# Designing a nanobody against a bacterial leucine rich repeat variant

The target is a leucine rich repeat variant protein from Bifidobacterium adolescentis.

Target sequence: MDWFTQVEALRRGGMPLADAVYSKERLVRAEAARHPDLTPRQERVLSRDPEPLVRALIAMRPGLDPDLADALSYDPDAHVLRAVAARLDLTDGQRARLARSEDAVVQSLIGRADAAAWLDGLPFAPEPAEGRKGLFR

Starting nanobody, numbered sequentially along the chain: EVQLVESGGGLVQAGGSLRLSCAASGSTSSIYMMGWYRQAPGKQRVVVASIENDGTTEYSNSVKGRFTISRDNAKNTVYLQMNSLKPEDTAVYYCWLLTFRFDLYWGQGTQVTVSS

The two are predicted to dock like this:
């Protein structure tokens, strides 16, 4: 069964969440990362996932364990850092750390009251301007 | 919100070629992946091809070597070049788009019919 069918099954309640969390399919694990019934243990597992999309989705969770949010602020992946930077609960330490990122989108997110909405409104294609390149391609 | 419009389907003889297009419009979060799936009458839908934001492509085994997925970022468009078409490729082909928030969008589909 391909990942597409499994993601739809999970959304309809036809697949156990634990099976999705440990799936070999990265996109099934990504769907699990946004699931409302994820336990704190499962959040921790997925916060260390080899796939940056999965870790970024964990960083977007409301009410995420502060220790996990802090760990993700050190992530090497720009999309994970963008997800952290869009949070409304950044500590001063996290804000200072993110301010050193070379990623222009991370820099633009820090301190915005509308950070998540701003991030969602970015264009489909990567902008050729140097400071905003790297979202896509 | 995001809208996807497919085009380029039609009737073609076996061994022929078609190029499908999918134009994306609207506002969205960062786009992670785009791709195609197909559904033949009475069959389950099957993922055909995908292309990630970093250019990585994946194909189903049934189309590897015959189909090529690509993107034109300037036009917000993804393409599926379909060569050496077989009657078993007959299906409705749907474009899909996945964001970094893992929101999935798909179009209304375009019919591909391959006659023997």
């Amino acid at each position: 069964m391909d990942w597409f069918t499994q993601v739809e099954a999970l959304r309809r309640g036809g697949m156990p969440l634990a099976d999705a969390v440990y799936s070999k399919e990265r996109l099934v694990r990504a769907e699990a990362a946004r699931h409302p019934d994820l336990t704190p243990r499962q959040e921790r597992v997925l916060s260390r996932d080899p796939e940056p999309l999965v870790r970024a989705l964990i960083a977007m969770r409301p009410g995420l364990d502060p220790d996990l949010a802090d760990a993700l602020s050190y992530d090497p992946d720009a999309h994970v850092l963008r997800a952290v930077a869009a949070r409304l609960d950044l500590t001063d330490g996290q804000r200072a750390r993110l301010a050193r990122s070379e990623d222009a989108v991370v820099q633009s997110l820090i301190g915005r009251a509308d950070a998540a909405a701003w991030l969602d409104g970015l264009p489909f294609a990567p902008e050729p301007a140097e400071g905003r390149k790297g979202l896509f391609r | 919100e995001v809208q996807l419009v497919e085009s380029g389907g039609g009737l073609v003889q076996a061994g022929g070629s078609l190029r499908l297009s999918c134009a994306a419009s609207g506002s969205t979060s960062s786009i992670y992946m785009m791709g195609w799936y197909r559904q033949a009458p009475g069959k389950q839908r099957v993922v055909v091809a995908s292309i990630e934001n970093d250019g990585t492509t994946e194909y189903s085994n049934s189309v590897k070597g015959r189909f090529t997925i690509s993107r034109d970022n300037a036009k917000n468009t993804v393409y599926l070049q379909m060569n050496s078409l077989k009657p078993e490729d007959t299906a409705v082909y749907y474009c899909w788009l996945l964001t970094f928030r893992f929101d999935l969008y798909w179009g209304q589909g375009t019919q591909v019919t391959v006659s023997s």

All structures and binding changes here are computed predictions, not measurements.

## The binding loops and the target's helices

Problem: How does the starting nanobody respond to p.Asn53Asp in CDR2, together with p.Phe100Tyr and p.Leu104Glu in CDR3?

Solution: The variant ranks worse, so the starting sequence remains the working design. Tyr100 rests on the target's Leu53 and His79 as phenylalanine did, and position 53 still only grazes His79. Glu104 trades nonpolar contact with the target's Phe4 for a salt bridge to Arg11. The nanobody shifts, losing framework contacts with the target's Phe4 and Glu8, as well as Ile31's contact with Phe124. These losses may outweigh the new charge pair.

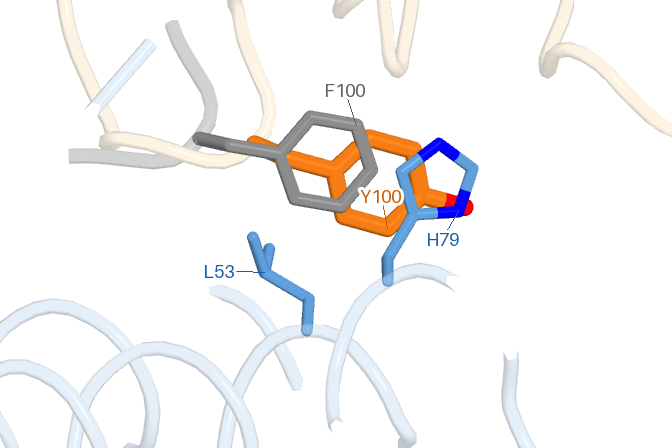
The p.Phe100Tyr swap beside target Leu53 and His79, with the old side chain gray, the new one orange and target residues blue. In every panel, a dashed line is a polar contact in that particular model; the text goes by what most predictions agree on, which may be fewer bonds.

Problem: What follows from p.Thr28Ile and p.Ser30Glu in CDR1, plus p.Phe102Ile in CDR3?

Solution: This variant is predicted to bind far worse. The nanobody's Phe102 lies against a helical patch of the target formed by Val7, Leu27, Ala30, Glu31, Arg34, Leu53 and Leu57. Isoleucine packs against only the last three, although its backbone bonds to Arg11 as well as Arg34. Glu30 gains a salt bridge to the target's Arg82, but the pose moves, and both position 28's backbone hydrogen bond and Arg101's salt bridge to target Asp120 disappear. A poorly filled patch is one plausible cause among several.

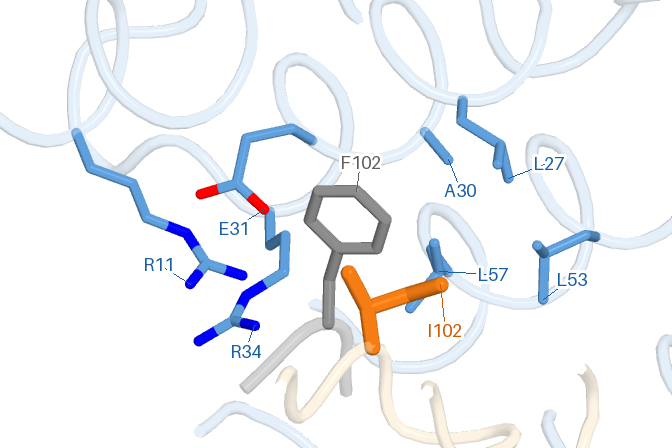
The p.Phe102Ile swap among target Leu27, Ala30, Glu31, Arg34, Leu53 and Leu57.

Problem: Suppose CDR1 takes p.Tyr32Phe while CDR3 takes p.Trp96Phe and p.Leu104Val. What happens?

Solution: The combination is predicted to boost binding and becomes the working design. Without its hydroxyl, residue 32 gives up hydrogen bonds to the target's Arg26 and Glu51, but adds Leu27 to its packing against Leu53. A plain ring may suit these two leucines better. Phe96 keeps the target's Trp3 and lets go of Phe4, while Val104 leaves Phe4 and just brushes Arg11. The nanobody's Ser30 also gains a hydrogen bond to Arg82. With three simultaneous swaps, this result credits none individually.

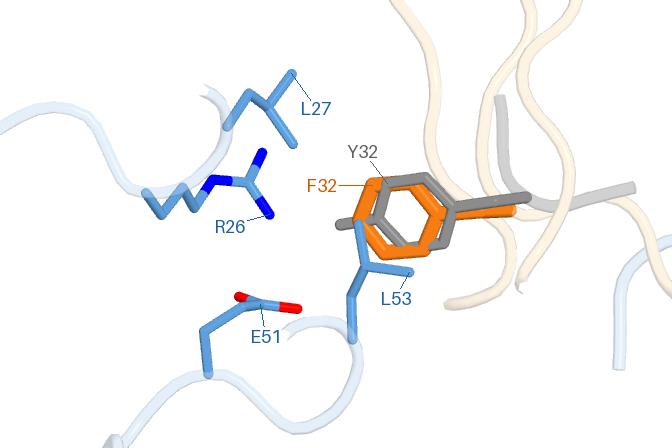
The p.Tyr32Phe swap near target Arg26, Leu27, Glu51 and Leu53.

Problem: Where do p.Ser29Leu, p.Asp54Leu and p.Phe102Asn, one in each CDR, leave the working design?

Solution: They are computed to be highly unfavorable, and no reliable binding pose emerges. Beforehand, Ser29 only skims the target's Leu119 and Asp120, and Asp54 has no lasting partner. Phe102 has much more to lose, so replacing its ring with a small polar amide is the likeliest cause, though the added leucines could contribute.

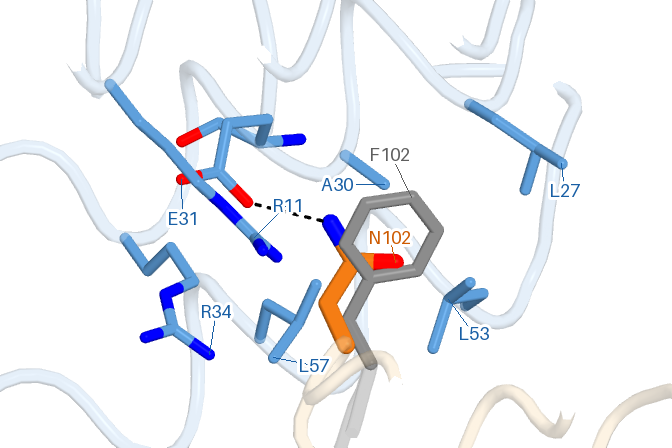
The p.Phe102Asn swap, drawn with target Leu27, Ala30, Arg34, Leu53 and Leu57.

Problem: What does a lone charge reversal in CDR3, p.Arg101Glu, do?

Solution: It is predicted to destabilize the complex. The nanobody's Arg101 packs against the target's Met60 and Asp120 and forms a salt bridge with the latter. Glutamate retains only Met60, and its negative charge is presumably a poor match for the aspartate. As the pose shifts, the nanobody's Ile31 leaves target Phe124 and its Phe100 leaves Leu53.

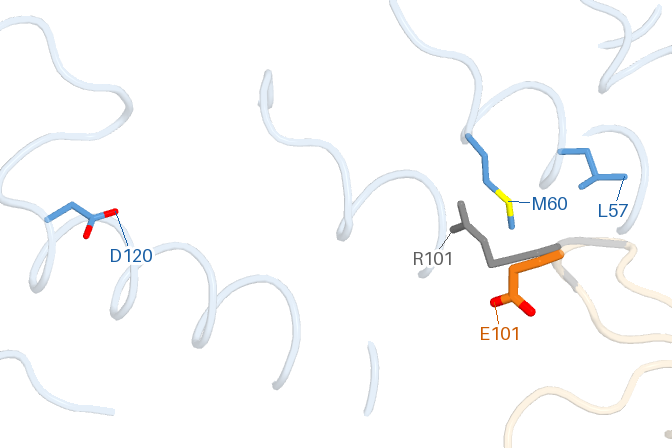
The p.Arg101Glu swap near target Leu57, Met60 and Asp120.

Problem: How do p.Ser30Asn in CDR1, p.Asn53Thr in CDR2 and p.Leu98Ile in CDR3 fare together?

Solution: The variant ranks worse than the working design. Asn30 loses serine's hydrogen bond to the target's Arg82 and merely brushes His79, while Thr53 drops asparagine's faint contacts with His79 and Arg137. Ile98 still meets the target's Trp3, but the pose changes. The lost bond or isoleucine's branching near the backbone might matter, and this variant cannot separate them.

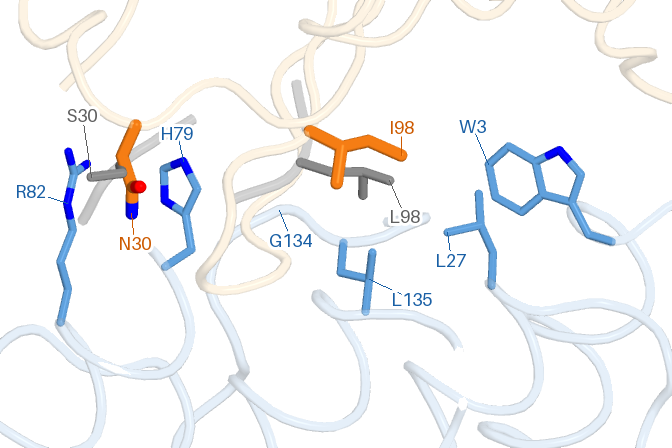
The p.Ser30Asn and p.Leu98Ile swaps, with target Trp3, Leu27, His79 and Arg82.

Problem: What about p.Ile31His in CDR1, p.Asn53His in CDR2 and p.Phe102Arg in CDR3?

Solution: These swaps are predicted to diminish binding sharply, leaving no dependable model of the complex. In the working design, Ile31 lies against the target's Phe124 and Phe136, and Asn53 contributes little contact. Arginine at 102 would bring a positive charge to a largely nonpolar patch bordered by the target's own Arg34. That mismatch is a reasonable suspect, as is the loss of Ile31's nonpolar side chain.

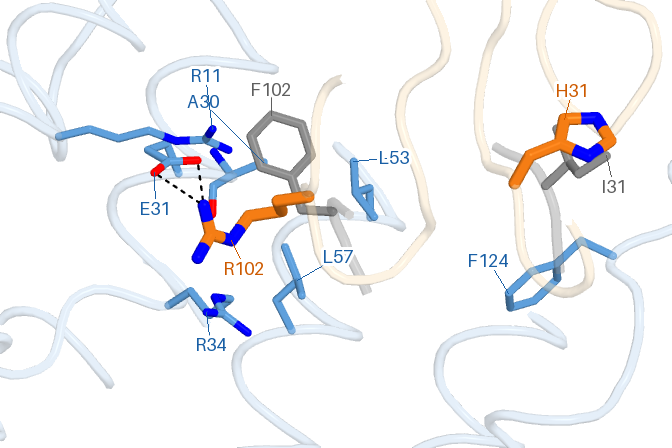
The p.Phe102Arg and p.Ile31His swaps, with target Arg34, Leu53, Leu57 and Phe124.

## CDR3 and CDR1 near the target's Asp120, Phe124 and Leu53

Problem: What is the effect of p.Asn53Asp in CDR2 with two conservative CDR3 swaps, p.Leu97Ile and p.Arg101Lys?

Solution: The set is computed to be unfavorable. Lys101 keeps the positive charge and the contact with target Met60, yet forms no salt bridge to Asp120. Arginine's reach and broad charged tip may therefore matter. Asp53 stays marginal, Ile97 loses leucine's contact with target Phe124, and in the shifted pose the nanobody's Ser30 and Ile31 lose Arg82 and Phe124, respectively. Lysine may be only part of the cost.

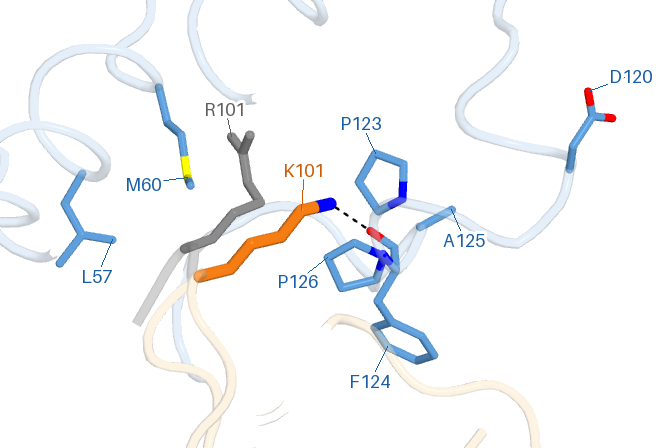
The p.Arg101Lys swap near target Met60, Asp120 and Phe124.

Problem: How does p.Met33Leu in CDR1 perform alongside p.Leu97Ile and p.Phe100His in CDR3?

Solution: The variant is predicted to bind worse. Leu33 scarcely reaches the target's Leu27, against which methionine packs, and Ile97 again misses Phe124. The smaller, more polar His100 keeps the target's His79 but loses Leu53. The pose moves and Ser30's bond to target Arg82 breaks. Each swap thins a nonpolar contact, so the cost may be cumulative.

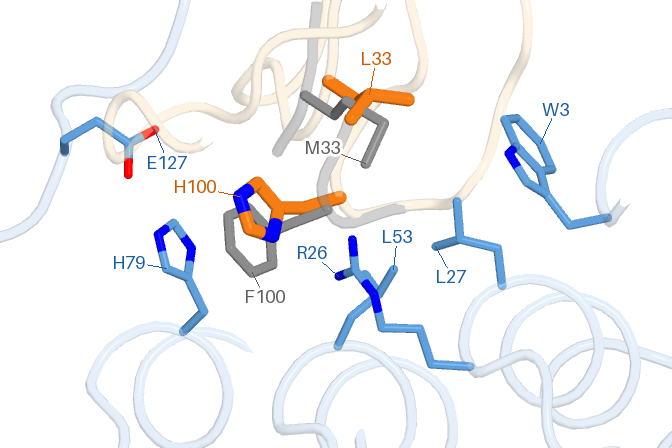
The p.Phe100His and p.Met33Leu swaps, with target Leu27, Leu53 and His79.

Problem: What happens with a small, neutral, polar residue in CDR3, through p.Arg101Thr alone?

Solution: This variant ranks worse. Threonine keeps the target's Met60 but loses Asp120, and the shifted nanobody gives up the Ile31 and Phe100 contacts that it loses with glutamate. Since threonine is uncharged, repulsion is not needed to explain a decline here. The missing salt bridge is a more likely common cause.

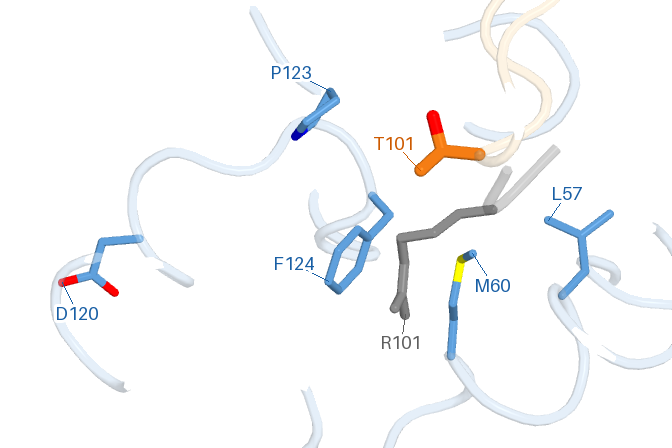
The p.Arg101Thr swap beside target Leu57, Met60 and Asp120.

Problem: And with a nonpolar residue of similar shape, through p.Arg101Val?

Solution: Valine is predicted to destabilize the complex severely. It too holds Met60 without Asp120, while the pose shifts, the nanobody's Ser30 loses target Arg82 and its Ile31 loses Phe124. Contact with Met60 appears insufficient for any replacement tried. The contacts do not clearly explain why valine costs more than threonine.

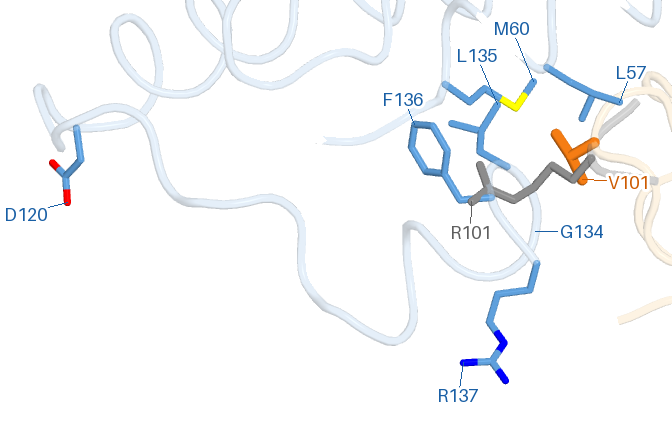
The p.Arg101Val swap with target Leu57, Met60 and Asp120.

Problem: What comes of exchanging an aromatic for an aliphatic side chain in CDR1, with p.Phe32Leu?

Solution: The swap is computed to be strongly unfavorable. Phenylalanine spans the target's Leu27 and Leu53, whereas leucine reaches only Leu53. The nanobody shifts, and neighboring Ser30 and Ile31 lose their holds on target Arg82 and Phe124. Being nonpolar is apparently not enough here, and the ring's breadth may help seat CDR1.

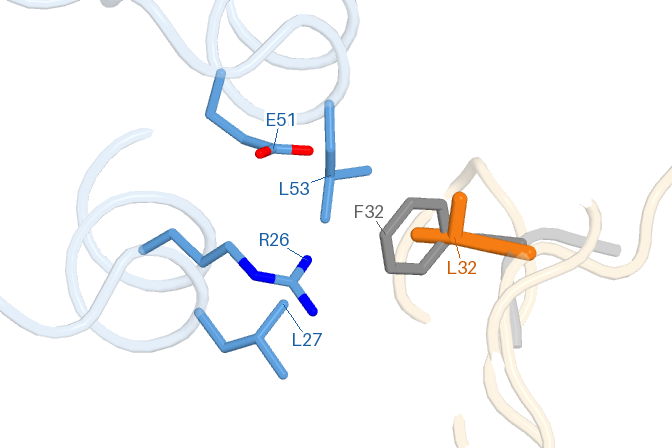
The p.Phe32Leu swap near target Arg26, Leu27, Glu51 and Leu53.

## CDR3 near the target's Trp3

Problem: How does CDR3 respond to p.Leu97Phe, p.Leu98Ser and p.Phe102Asp together?

Solution: The variant ranks far worse and has no trustworthy pose. The original leucines contact the target's Phe124 and Trp3, respectively, and aspartate would put a negative charge into Phe102's patch, near target Glu31. Every variant lacking Phe102 does much worse, which suggests that this ring anchors the interface, although it is never swapped alone.

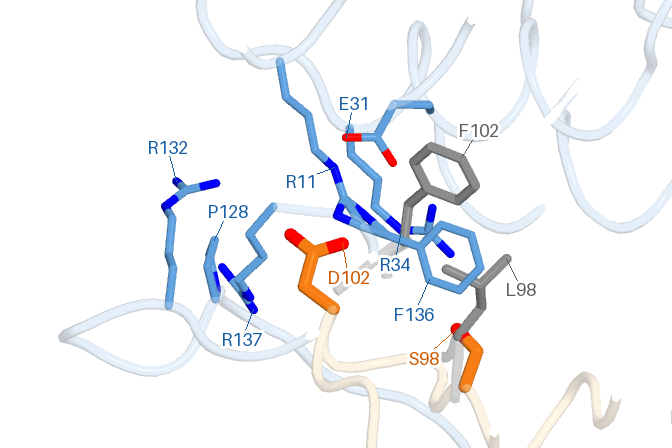
The p.Phe102Asp and p.Leu98Ser swaps, with target Arg11, Glu31 and Arg34 among the residues drawn.

Problem: What does p.Leu98Tyr do on its own in CDR3?

Solution: It is predicted to stabilize the complex, and this variant becomes the working design. Tyrosine packs against the target's Trp3 as leucine did, perhaps offering a broader surface. The pose adjusts, bringing the nanobody's Met33 onto Trp3 and framework Trp106 onto Phe4, and separating its Glu52 from the like-charged target Glu51. Two polar links go: Ser30 to target Arg82, and Arg45 to target Glu8. The added packing seems to outweigh them.

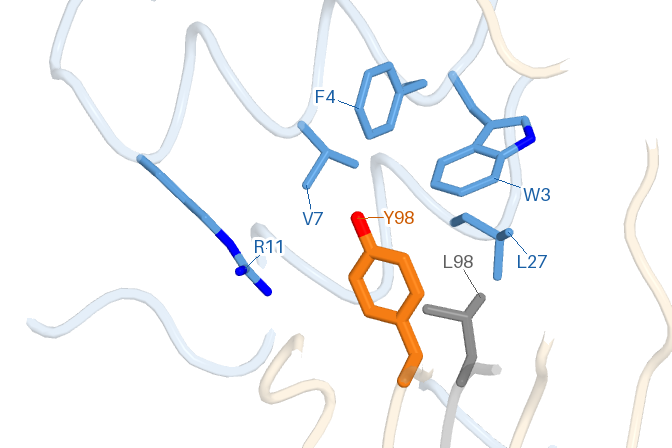
The p.Leu98Tyr swap beside target Trp3, Phe4, Val7, Arg11 and Leu27.

Problem: With Tyr98 in place, what results from p.Phe96Trp, which restores the starting residue in CDR3?

Solution: The reversion is predicted to diminish binding. Either ring contacts the target's Trp3, but tryptophan does not recover its original contact with Phe4. The pose shifts and the nanobody's Arg45 regains its salt bridge to target Glu8. These contacts do not explain the decline, though the larger ring may fit less comfortably in this setting.

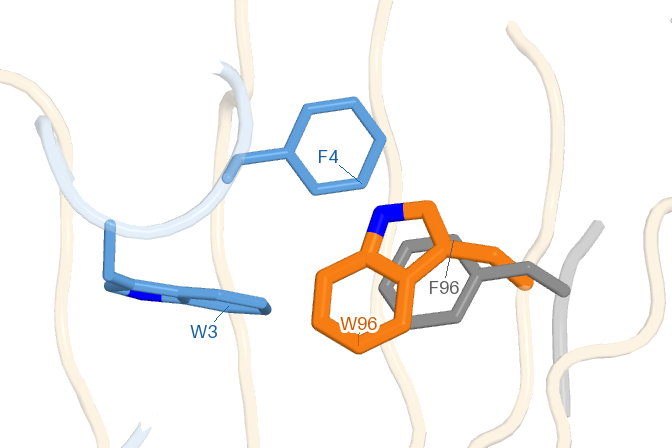
The p.Phe96Trp swap next to target Trp3 and Phe4.

## The CDR2 surface

Problem: What difference does p.Thr56Val make in CDR2?

Solution: The variant ranks about the same, and the working design keeps threonine. Neither side chain has a persistent contact with the target, which probably explains the indifference. Elsewhere, framework Arg45 pairs with target Glu8 and framework Asn76 meets Phe124, without a clear predicted benefit.

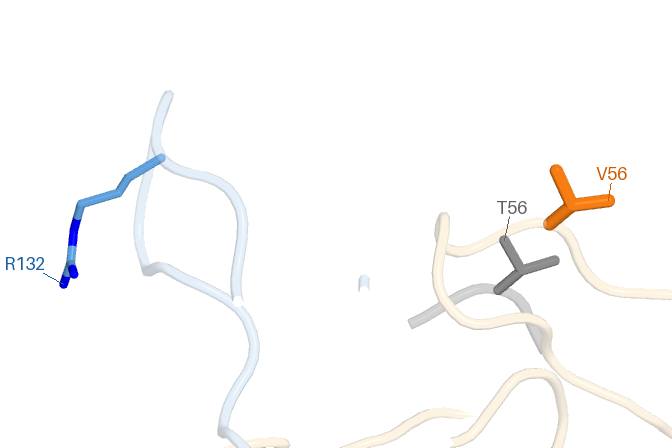
The p.Thr56Val swap, drawn with target Arg132.

## What the predictions favor

The best design carries p.Tyr32Phe, p.Trp96Phe, p.Leu98Tyr and p.Leu104Val. It ranks far better than the starting nanobody, and its interface is modelled with confidence.

Final sequence: EVQLVESGGGLVQAGGSLRLSCAASGSTSSIFMMGWYRQAPGKQRVVVASIENDGTTEYSNSVKGRFTISRDNAKNTVYLQMNSLKPEDTAVYYCFLYTFRFDVYWGQGTQVTVSS

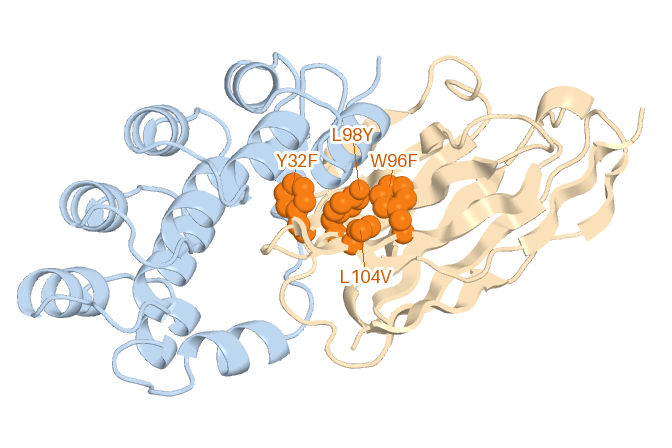
The final complex, with the target pale blue, the nanobody pale orange and side chains that differ from the start as orange spheres.

The predictions favor aromatic rings on the target's nonpolar helical surfaces. The nanobody's Phe102 covers the patch around Leu27, Ala30, Leu53 and Leu57, Phe32 spans the target's Leu27 and Leu53, and Phe100 meets Leu53 and His79. Against target Trp3, tyrosine is preferred to leucine at 98 and, in that setting, phenylalanine to tryptophan at 96. The nanobody's Met33 adds packing on Trp3, while its Arg45, Val47 and Trp106 cover Phe4.

Charge has specific places in the final model. Arginine is favored at 101, opposite target Asp120. The nanobody's Glu52 and Glu58 pair with target Arg26, and its Asp103 with Arg34, although those three positions remain untested.

The predictions argue against replacing Arg101, shrinking the ring at 32, or putting smaller, polar or charged side chains at 102. They also caution against judging a swap by one new salt bridge, since several variants gain one without ranking better.